# Designing a minibinder for a CpXC domain-containing protein

The target is a CpXC domain-containing protein from Atribacterota.

Target sequence: MSVCEHIEFQCPSCNSSQTVEIWRSINTQENPELKKELFEGRVNVFHCLECDFEGSLPVDLLYHDVGNQFCVQFFPFEWVLDDKFIQRFRFQDGNVVFDLQKDILNLPAYLQNFQITFNMNEMIRYIIFLEKVLQAGKNR

Starting binder: NLEEEEREERIREFFAKIIKNHLKRPAELVAENSPNRKEFKELVKELVEEIVDEMIEQFEEEFEDLADDIREIYDEIVDEIFEEYFGDED

In silico complex, binder last:
């Protein structure tokens, strides 16, 4: 499911406070249009209503391709500077377990283990890479 | 200093795990289901070239010394993955 929220954001240029819509997750089956918006660089981008400022919002985003059964997680790169953030990750043979306290029985494995990126361009390039890999496996 | 060196080492170790996270599952899928090893290798090479430049740019301000390390780690893990899953062929 695609998830959005509304947050209050203060424009860094003119200091006006504005309510902005952000996406926390994109589900490509429910909202295929959000994939296009993501690839064109329009998801979670702040456009100030009072001045000309434009910039990426510092929020995480989960991309869920239901048809191809993969998830890609974006985190802002600056979170890597926080040791507590890095220490939340546990890796087992390339698999990541980000939230060890949630025991969600019956979820498909790909929803419990996803690939992690720290740049929106990286996220987009990695999604394209996965799509090409999956297509190559089908072209036998 | 020692604290900065320990932080840089934790970041290096973290990104080594991230790089493996990116490549391991795609390699398994290809190895199980496809003779298209050559195509997969080309796709991985293309991905590495595209992502390494992005990572280097993000590291330059605070972690400039890590940028070359990240490129080397990527190359090492790519070699490990190719040997693990495709070592008999190439």
């Amino acid at each position: 499911m695609s998830v959005c929220e509304h947050i209050e954001f203060q424009c860094p240029s003119c200091n006006s406070s504005q309510t902005v819509e952000i996406w926390r997750s994109i589900n490509t089956q429910e909202n295929p249009e959000l994939k296009k918006e993501l690839f064109e660089g329009r998801v979670n981008v702040f456009h100030c209503l009072e001045c000309d400022f434009e910039g990426s919002l510092p929020v995480d985003l989960l991309y869920h391709d239901v048809g191809n059964q993969f998830c890609v997680q974006f985190f802002p790169f600056e979170w890597v500077l926080d040791d507590k953030f890095i220490q939340r990750f546990r890796f087992q043979d390339g698999n990541v377990v980000f939230d060890l306290q949630k025991d969600i029985l019956n979820l498909p494995a790909y929803l419990q283990n996803f690939q992690i990126t720290f740049n929106m361009n990286e996220m987009i390039r990695y999604i394209i890479f996965l799509e090409k890999v999956l297509q190559a496996g089908k072209n036998r | 200093n020692l604290e900065e060196e320990e932080r840089e080492e934790r970041i290096r170790e973290f990104f080594a795990k991230i790089i493996k996270n990116h490549l391991k599952r795609p390699a398994e899928l290809v190895a199980e289901n496809s003779p298209n090893r050559k195509e997969f290798k080309e796709l991985v090479k293309e991905l590495v070239e595209e992502i390494v430049d992005e990572m280097i740019e993000q590291f330059e301000e605070e972690f400039e010394d890590l940028a070359d390390d990240i490129r080397e780690i990527y190359d090492e893990i790519v070699d490990e993955i190719f040997e693990e899953y495709f070592g008999d062929e190439d």

All structures and binding outcomes here are computed predictions rather than measurements.

## The first helix and its neighbours

Q: Binder Phe14 nestles among target Ile86, Phe89, Phe91 and Phe118, while binder Leu43 meets target Phe129, Lys132 and Val133. What do F14A and L43K do?

A: The variant is a far poorer predicted binder and is dropped. Ala14 only grazes target Ile86, and Lys43 hardly reaches target Ala136. Two hydrophobic patches probably lose their cover at once.

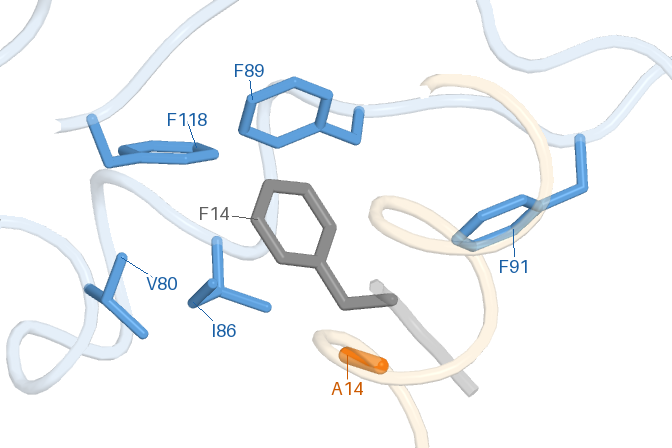
F14A near target Ile86, Phe89, Phe91 and Phe118, with the old side chain gray, the new one orange and target residues blue. Here and below, any dashes link polar atoms that lie close in one sampled model; a bond that most other predictions lack is treated as absent in the text.

Q: Binder Arg10 and Glu54 form salt bridges with target Asp83 and Arg125, respectively. How do R10H and E54N fare?

A: Predicted affinity hardly moves, so the starting design remains the current lead. His10 hydrogen-bonds to target Asp83 and Asn54 to target Glu122, perhaps making up for the lost bridges.

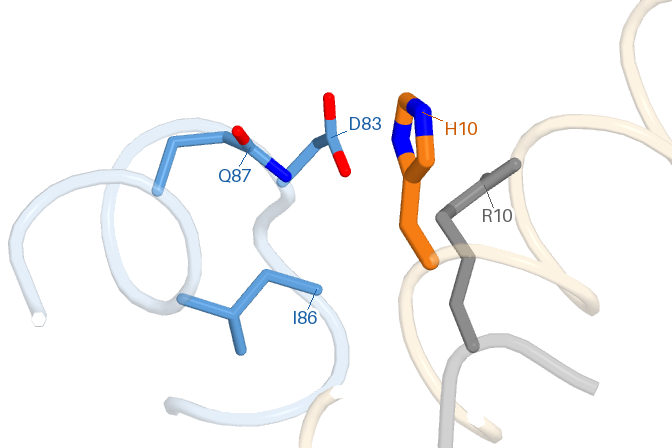
R10H near target Asp83, Ile86 and Gln87.

Q: Binder Lys17 lies against target Phe91, and binder Asn21 hydrogen-bonds to the target backbone at Gly94, Phe114 and Ile116. What follows from K17R and N21I?

A: The pair is predicted to impair binding and is discarded. Arg17 still meets Phe91, while Ile21 touches target Phe91, Gly94, Asn95 and Val96. Isoleucine's side chain cannot hydrogen-bond, a plausible but unisolated cause.

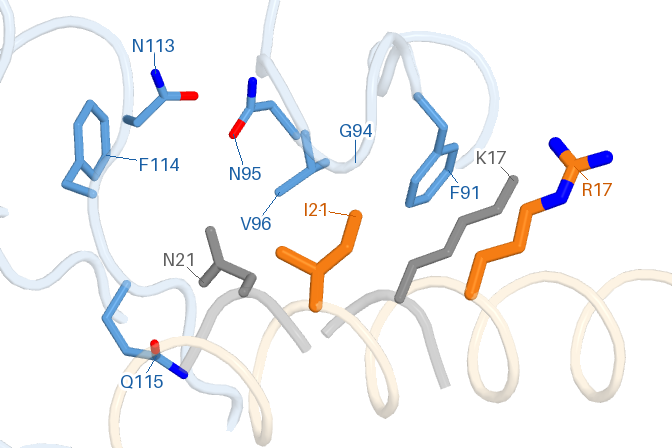
N21I and K17R near target Phe91, Gly94, Asn95 and Val96.

Q: Binder Glu54 rests against target Arg125 and pairs with its charge. What does E54D do alone?

A: Predicted affinity rises, and this variant becomes the current lead. Asp54 keeps the salt bridge. Its shorter side chain may give up less freedom on binding, though the contacts show no clear gain.

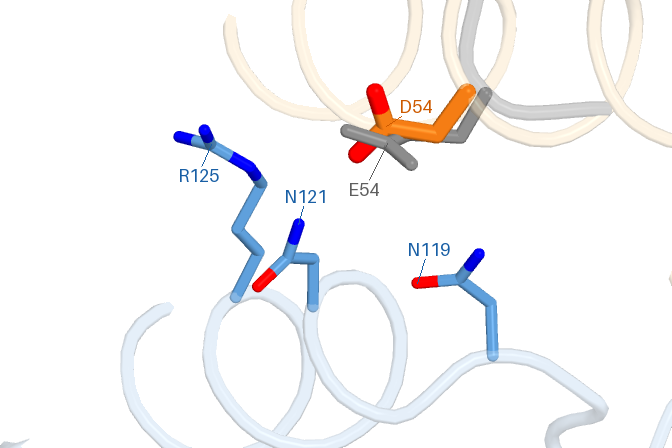
E54D near target Asn119, Asn121 and Arg125.

## The hydrophobic surfaces

Q: Binder Phe14 sits among target Ile86 and three phenylalanines, and binder Leu47 touches target Tyr126 and Phe129. What about F14V with L47A?

A: The modelled interaction gets weaker, and neither substitution is kept. Val14 no longer reaches target Phe118, and Ala47 retains only Phe129. Both smaller side chains probably bury less hydrophobic surface.

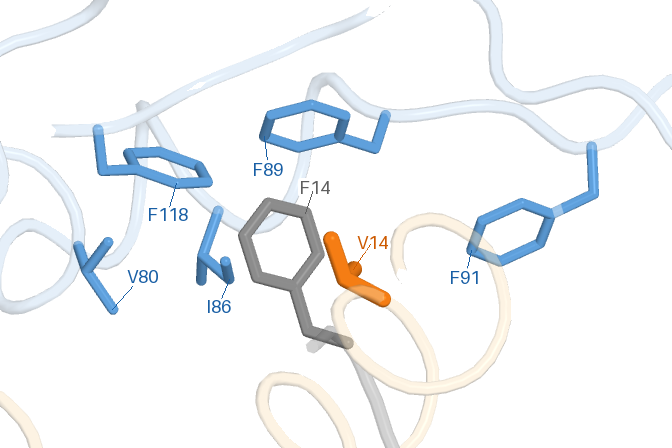
F14V near target Ile86, Phe89, Phe91 and Phe118.

Q: Binder Glu62 touches target Phe77. How does E62W compare?

A: It scores level with the current lead, which stands. Trp62 adds target Glu78 and Leu81 as neighbours, but the extra coverage brings no evident benefit.

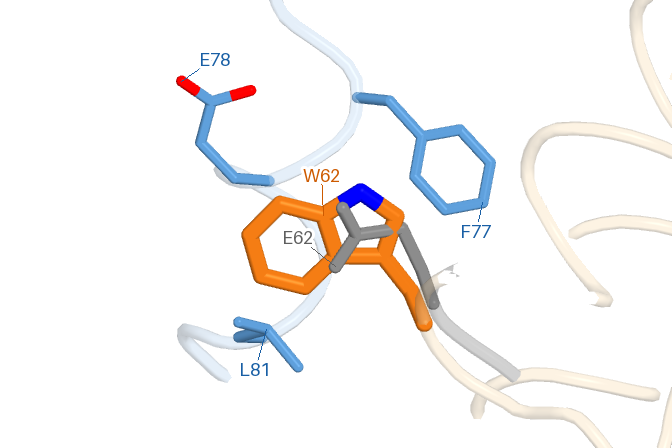
E62W near target Phe77, Glu78 and Leu81.

Q: Binder Phe14 occupies the target's phenylalanine cluster, and binder Phe40 leans on target Val133. What happens with F14Y and F40M?

A: Predicted affinity falls sharply, and the variant is set aside. Tyr14 touches target Ile86 and Gln87 but none of the phenylalanines, while Met40 has no lasting contact. The cluster may not accommodate a hydroxyl, although F40M could contribute.

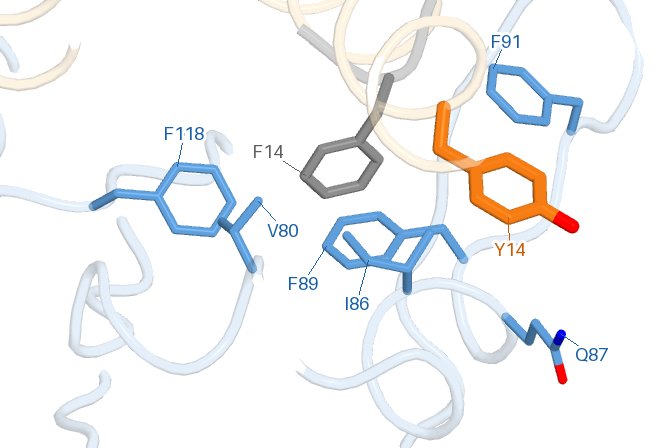
F14Y near target Ile86, Gln87, Phe89, Phe91 and Phe118.

Q: Binder Phe59 and Phe63 both contact target Phe77, and Phe63 also meets target Leu81. What do F59Y and F63Y do?

A: The variant scores below the current lead and is dropped. Both tyrosines keep those partners, so their contacts do not explain the decline. Hydroxyls may be costly beside this nonpolar patch.

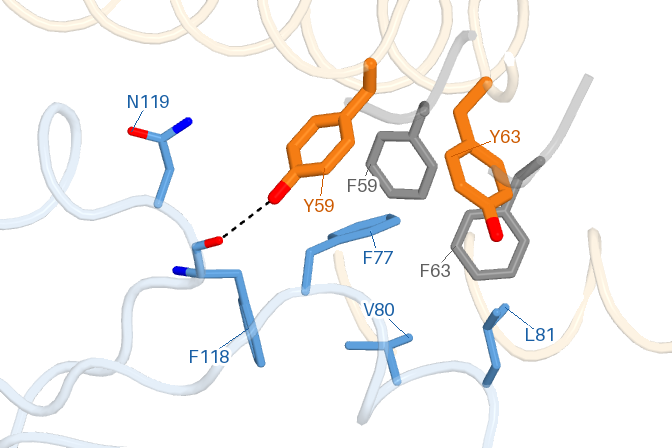
F63Y and F59Y near target Phe77, Val80 and Leu81.

## Along the target's Glu122–Val133 helix

Q: Binder Asp54 forms a salt bridge with target Arg125. What is the effect of D54N?

A: This is a poorer predicted binder, so Asp54 stays. Asn54 only brushes target Glu122 and Arg125. The two side chains are similar in size, which suggests that charge matters at this length. Since Glu54 also trails Asp54, the site seems to prefer a short acid.

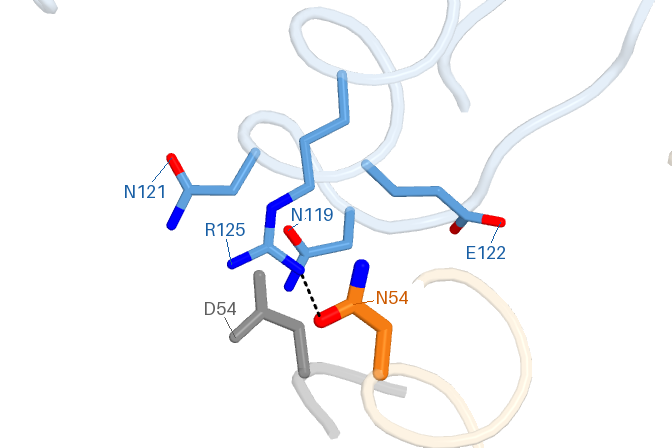
D54N near target Glu122 and Arg125.

Q: Binder Lys17 touches target Phe91, and binder Pro26 meets target Phe129 and Val133. How do K17R and P26M fare?

A: They are predicted to improve binding, and both enter the current lead. Arg17 stays on Phe91, and Met26 lies against target Tyr126 and Phe129. The binder shifts, bringing its Ile11 to target Leu81 and its Phe14 to target Val80. Replacing proline may relax the helix while supplying a flexible partner for aromatic rings, but neither substitution is tested alone.

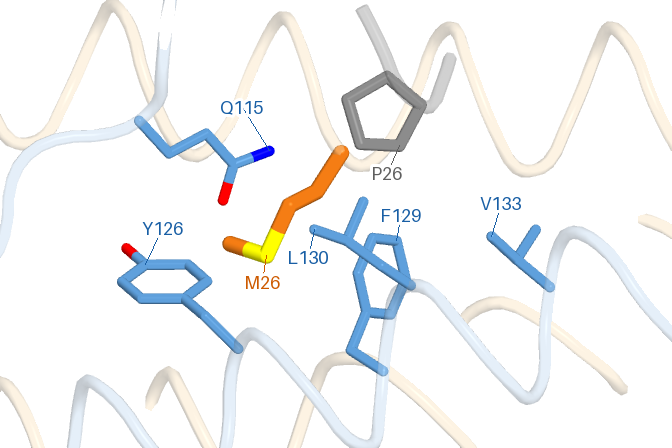
P26M near target Tyr126, Phe129 and Val133.

Q: Binder His22 touches target Gln115 and Tyr126, hydrogen-bonding to the latter, while binder Ser34 has no regular partner. What follows from H22Q and S34K?

A: Predicted affinity falls, and the current lead is unchanged. Gln22 hydrogen-bonds to the backbone of target Ile116, and Lys34 skims target Arg140. Losing the Tyr126 contact without enough compensation may hurt, as may bringing two positive charges together.

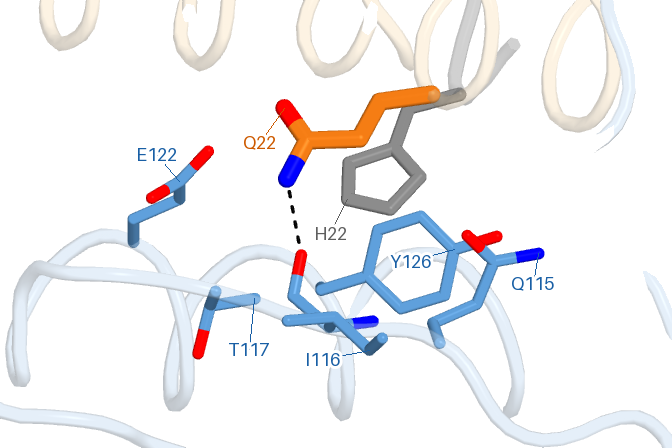
H22Q near target Gln115, Ile116 and Tyr126.

Q: Binder Ile51 contacts target Arg125, Tyr126 and Phe129, and binder Asp54 pairs with Arg125. What about I51V and D54S?

A: The modelled interaction gets much weaker, so both are discarded. Val51 now meets target Glu122, and Ser54 hydrogen-bonds to target Asn119. Losing hydrophobic packing and the salt bridge together probably loosens the second helix's hold.

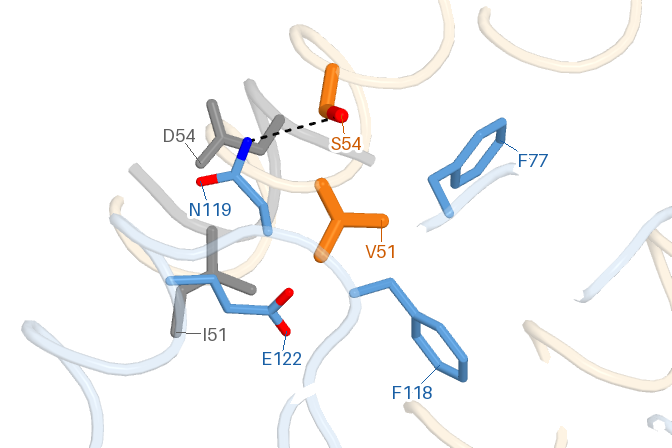
I51V and D54S near target Asn119 and Glu122, with the old binder laid onto the new pose.

Q: Binder His22 sits against target Gln115 and Tyr126, and binder Pro35 against target Arg140. What do H22G and P35G do?

A: The variant scores far below the current lead and is dropped. Gly22 scarcely reaches Gln115, Gly35 has no stable contact, and the binder moves. Glycine removes side-chain packing and may also destabilize the first helix.

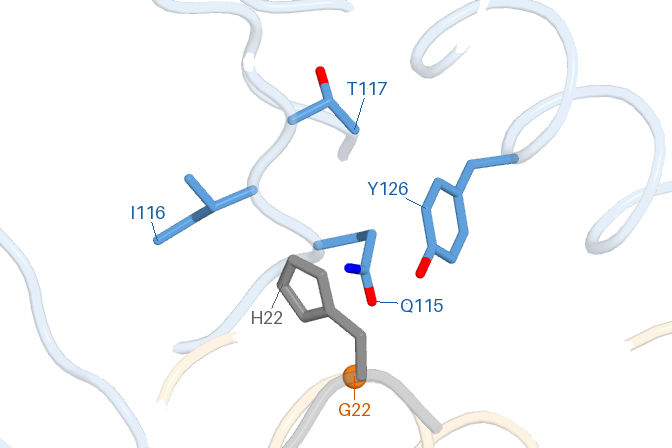
H22G near target Gln115 and Tyr126.

Q: Starting again from binder His22 on target Gln115 and Tyr126, and binder Pro35 on target Arg140, how do H22K and P35A compare?

A: Predicted binding is about the same, and the current lead stays. Lys22 hydrogen-bonds to the backbone of target Ile116 and forms a salt bridge with target Glu122, which may supply the compensation that glutamine lacks. Ala35 loses Arg140, suggesting that this contact is dispensable.

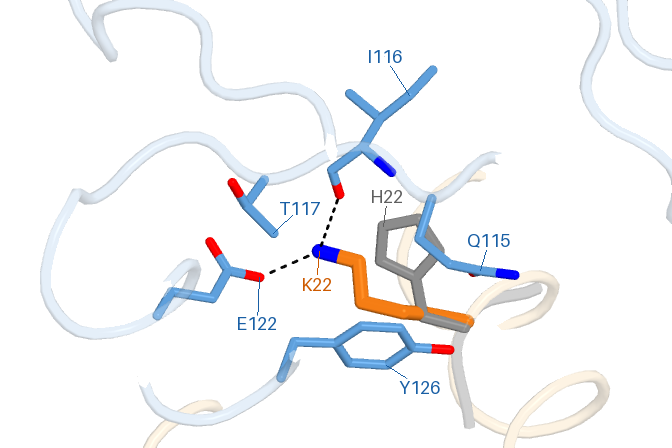
H22K near target Ile116, Glu122 and Tyr126.

## The pocket beside target Ile116

Q: Binder Ile18 touches target Phe89, Phe91, Val96 and Phe118. What does I18M do?

A: Predicted affinity is essentially unchanged, and the substitution is not adopted. Met18 keeps all four partners and adds target Ile116, so more nonpolar reach alone seems to offer little.

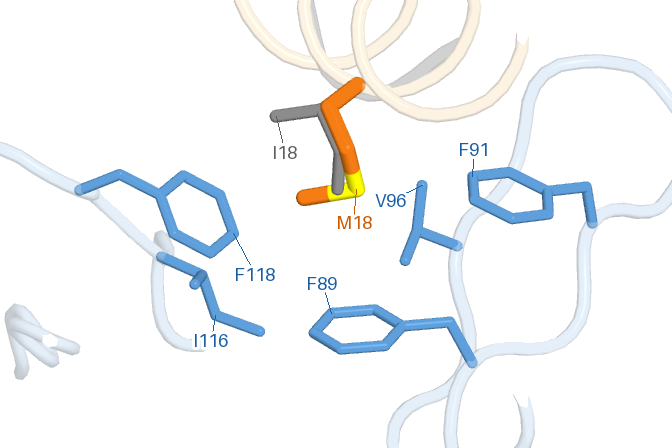
I18M near target Phe89, Phe91, Val96, Ile116 and Phe118.

Q: Binder Ile18 occupies that same pocket, while binder Arg25 just grazes target Gln115. What happens with I18Y and R25K?

A: The variant is a better predicted binder and becomes the current lead. Tyr18 lies against target Phe91, Val96, Ile116 and Phe118 and hydrogen-bonds to Glu122 and the Ile116 backbone. Lys25 settles against target Gly94. Tyrosine plausibly fills the pocket while finding partners for its hydroxyl, though R25K may share the credit.

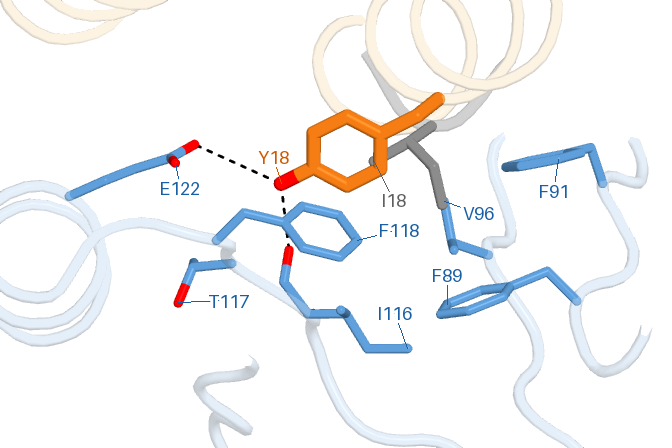
I18Y near target Phe91, Val96, Ile116, Phe118 and Glu122.

Q: Binder Tyr18 fills the pocket and hydrogen-bonds to target Ile116 and Glu122, while binder Met55 hardly reaches Glu122. How do Y18I and M55Y fare?

A: They are predicted to impair binding greatly and are not kept. Ile18 loses both hydrogen bonds. Tyr55 touches target Phe118 and Asn119 and hydrogen-bonds to Glu122, but apparently cannot stand in for Tyr18 and may itself be disruptive.

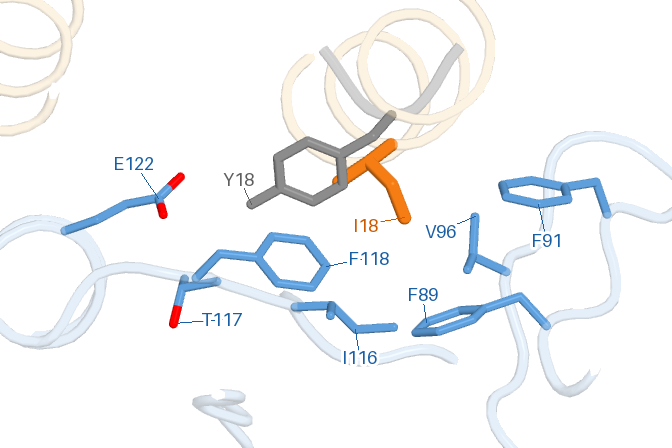
Y18I near target Phe91, Ile116, Phe118 and Glu122.

## What the target wants

The best design carries K17R, I18Y, R25K, P26M and E54D. It is a far better predicted binder than the starting design, and its interface is modelled with confidence.

Final binder: NLEEEEREERIREFFARYIKNHLKKMAELVAENSPNRKEFKELVKELVEEIVDDMIEQFEEEFEDLADDIREIYDEIVDEIFEEYFGDED

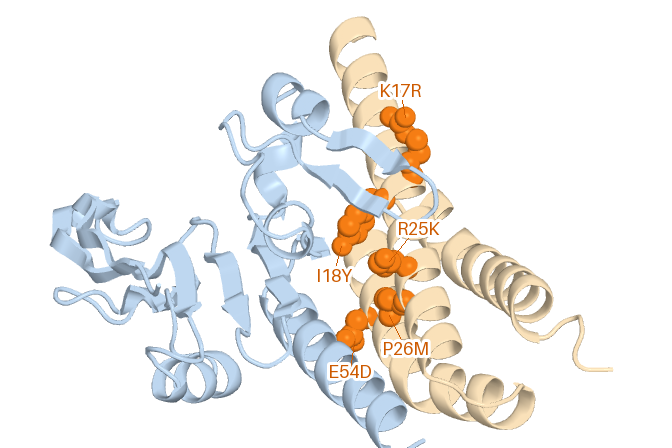
The final complex, with the target pale blue, the binder pale orange and side chains that differ from the start as orange spheres.

The predictions favor phenylalanine at binder position 14, against target Ile86, Phe89, Phe91 and Phe118. Beside it they favor tyrosine at 18, whose hydrogen bonds reach target Ile116 and Glu122. Binder Asn21 supplies a hydrogen bond to the target backbone, and position 22 does best with histidine near target Tyr126 or lysine paired with Glu122.

Along the target's helix, the predictions favor substantial nonpolar side chains, such as binder Met26, Leu47 and Ile51, around target Phe129. They also favor aspartate at binder position 54, facing target Arg125, and phenylalanines at 59 and 63, near target Phe77.

The changes to avoid are shrinking these hydrophobic residues, neutralizing binder Asp54, placing glycine at 22, and using tyrosine at 14, 59 or 63, where no hydrogen-bond partner on the target appears. Apart from the Asp54 result, these cautions rest on paired substitutions, so each position's share is uncertain.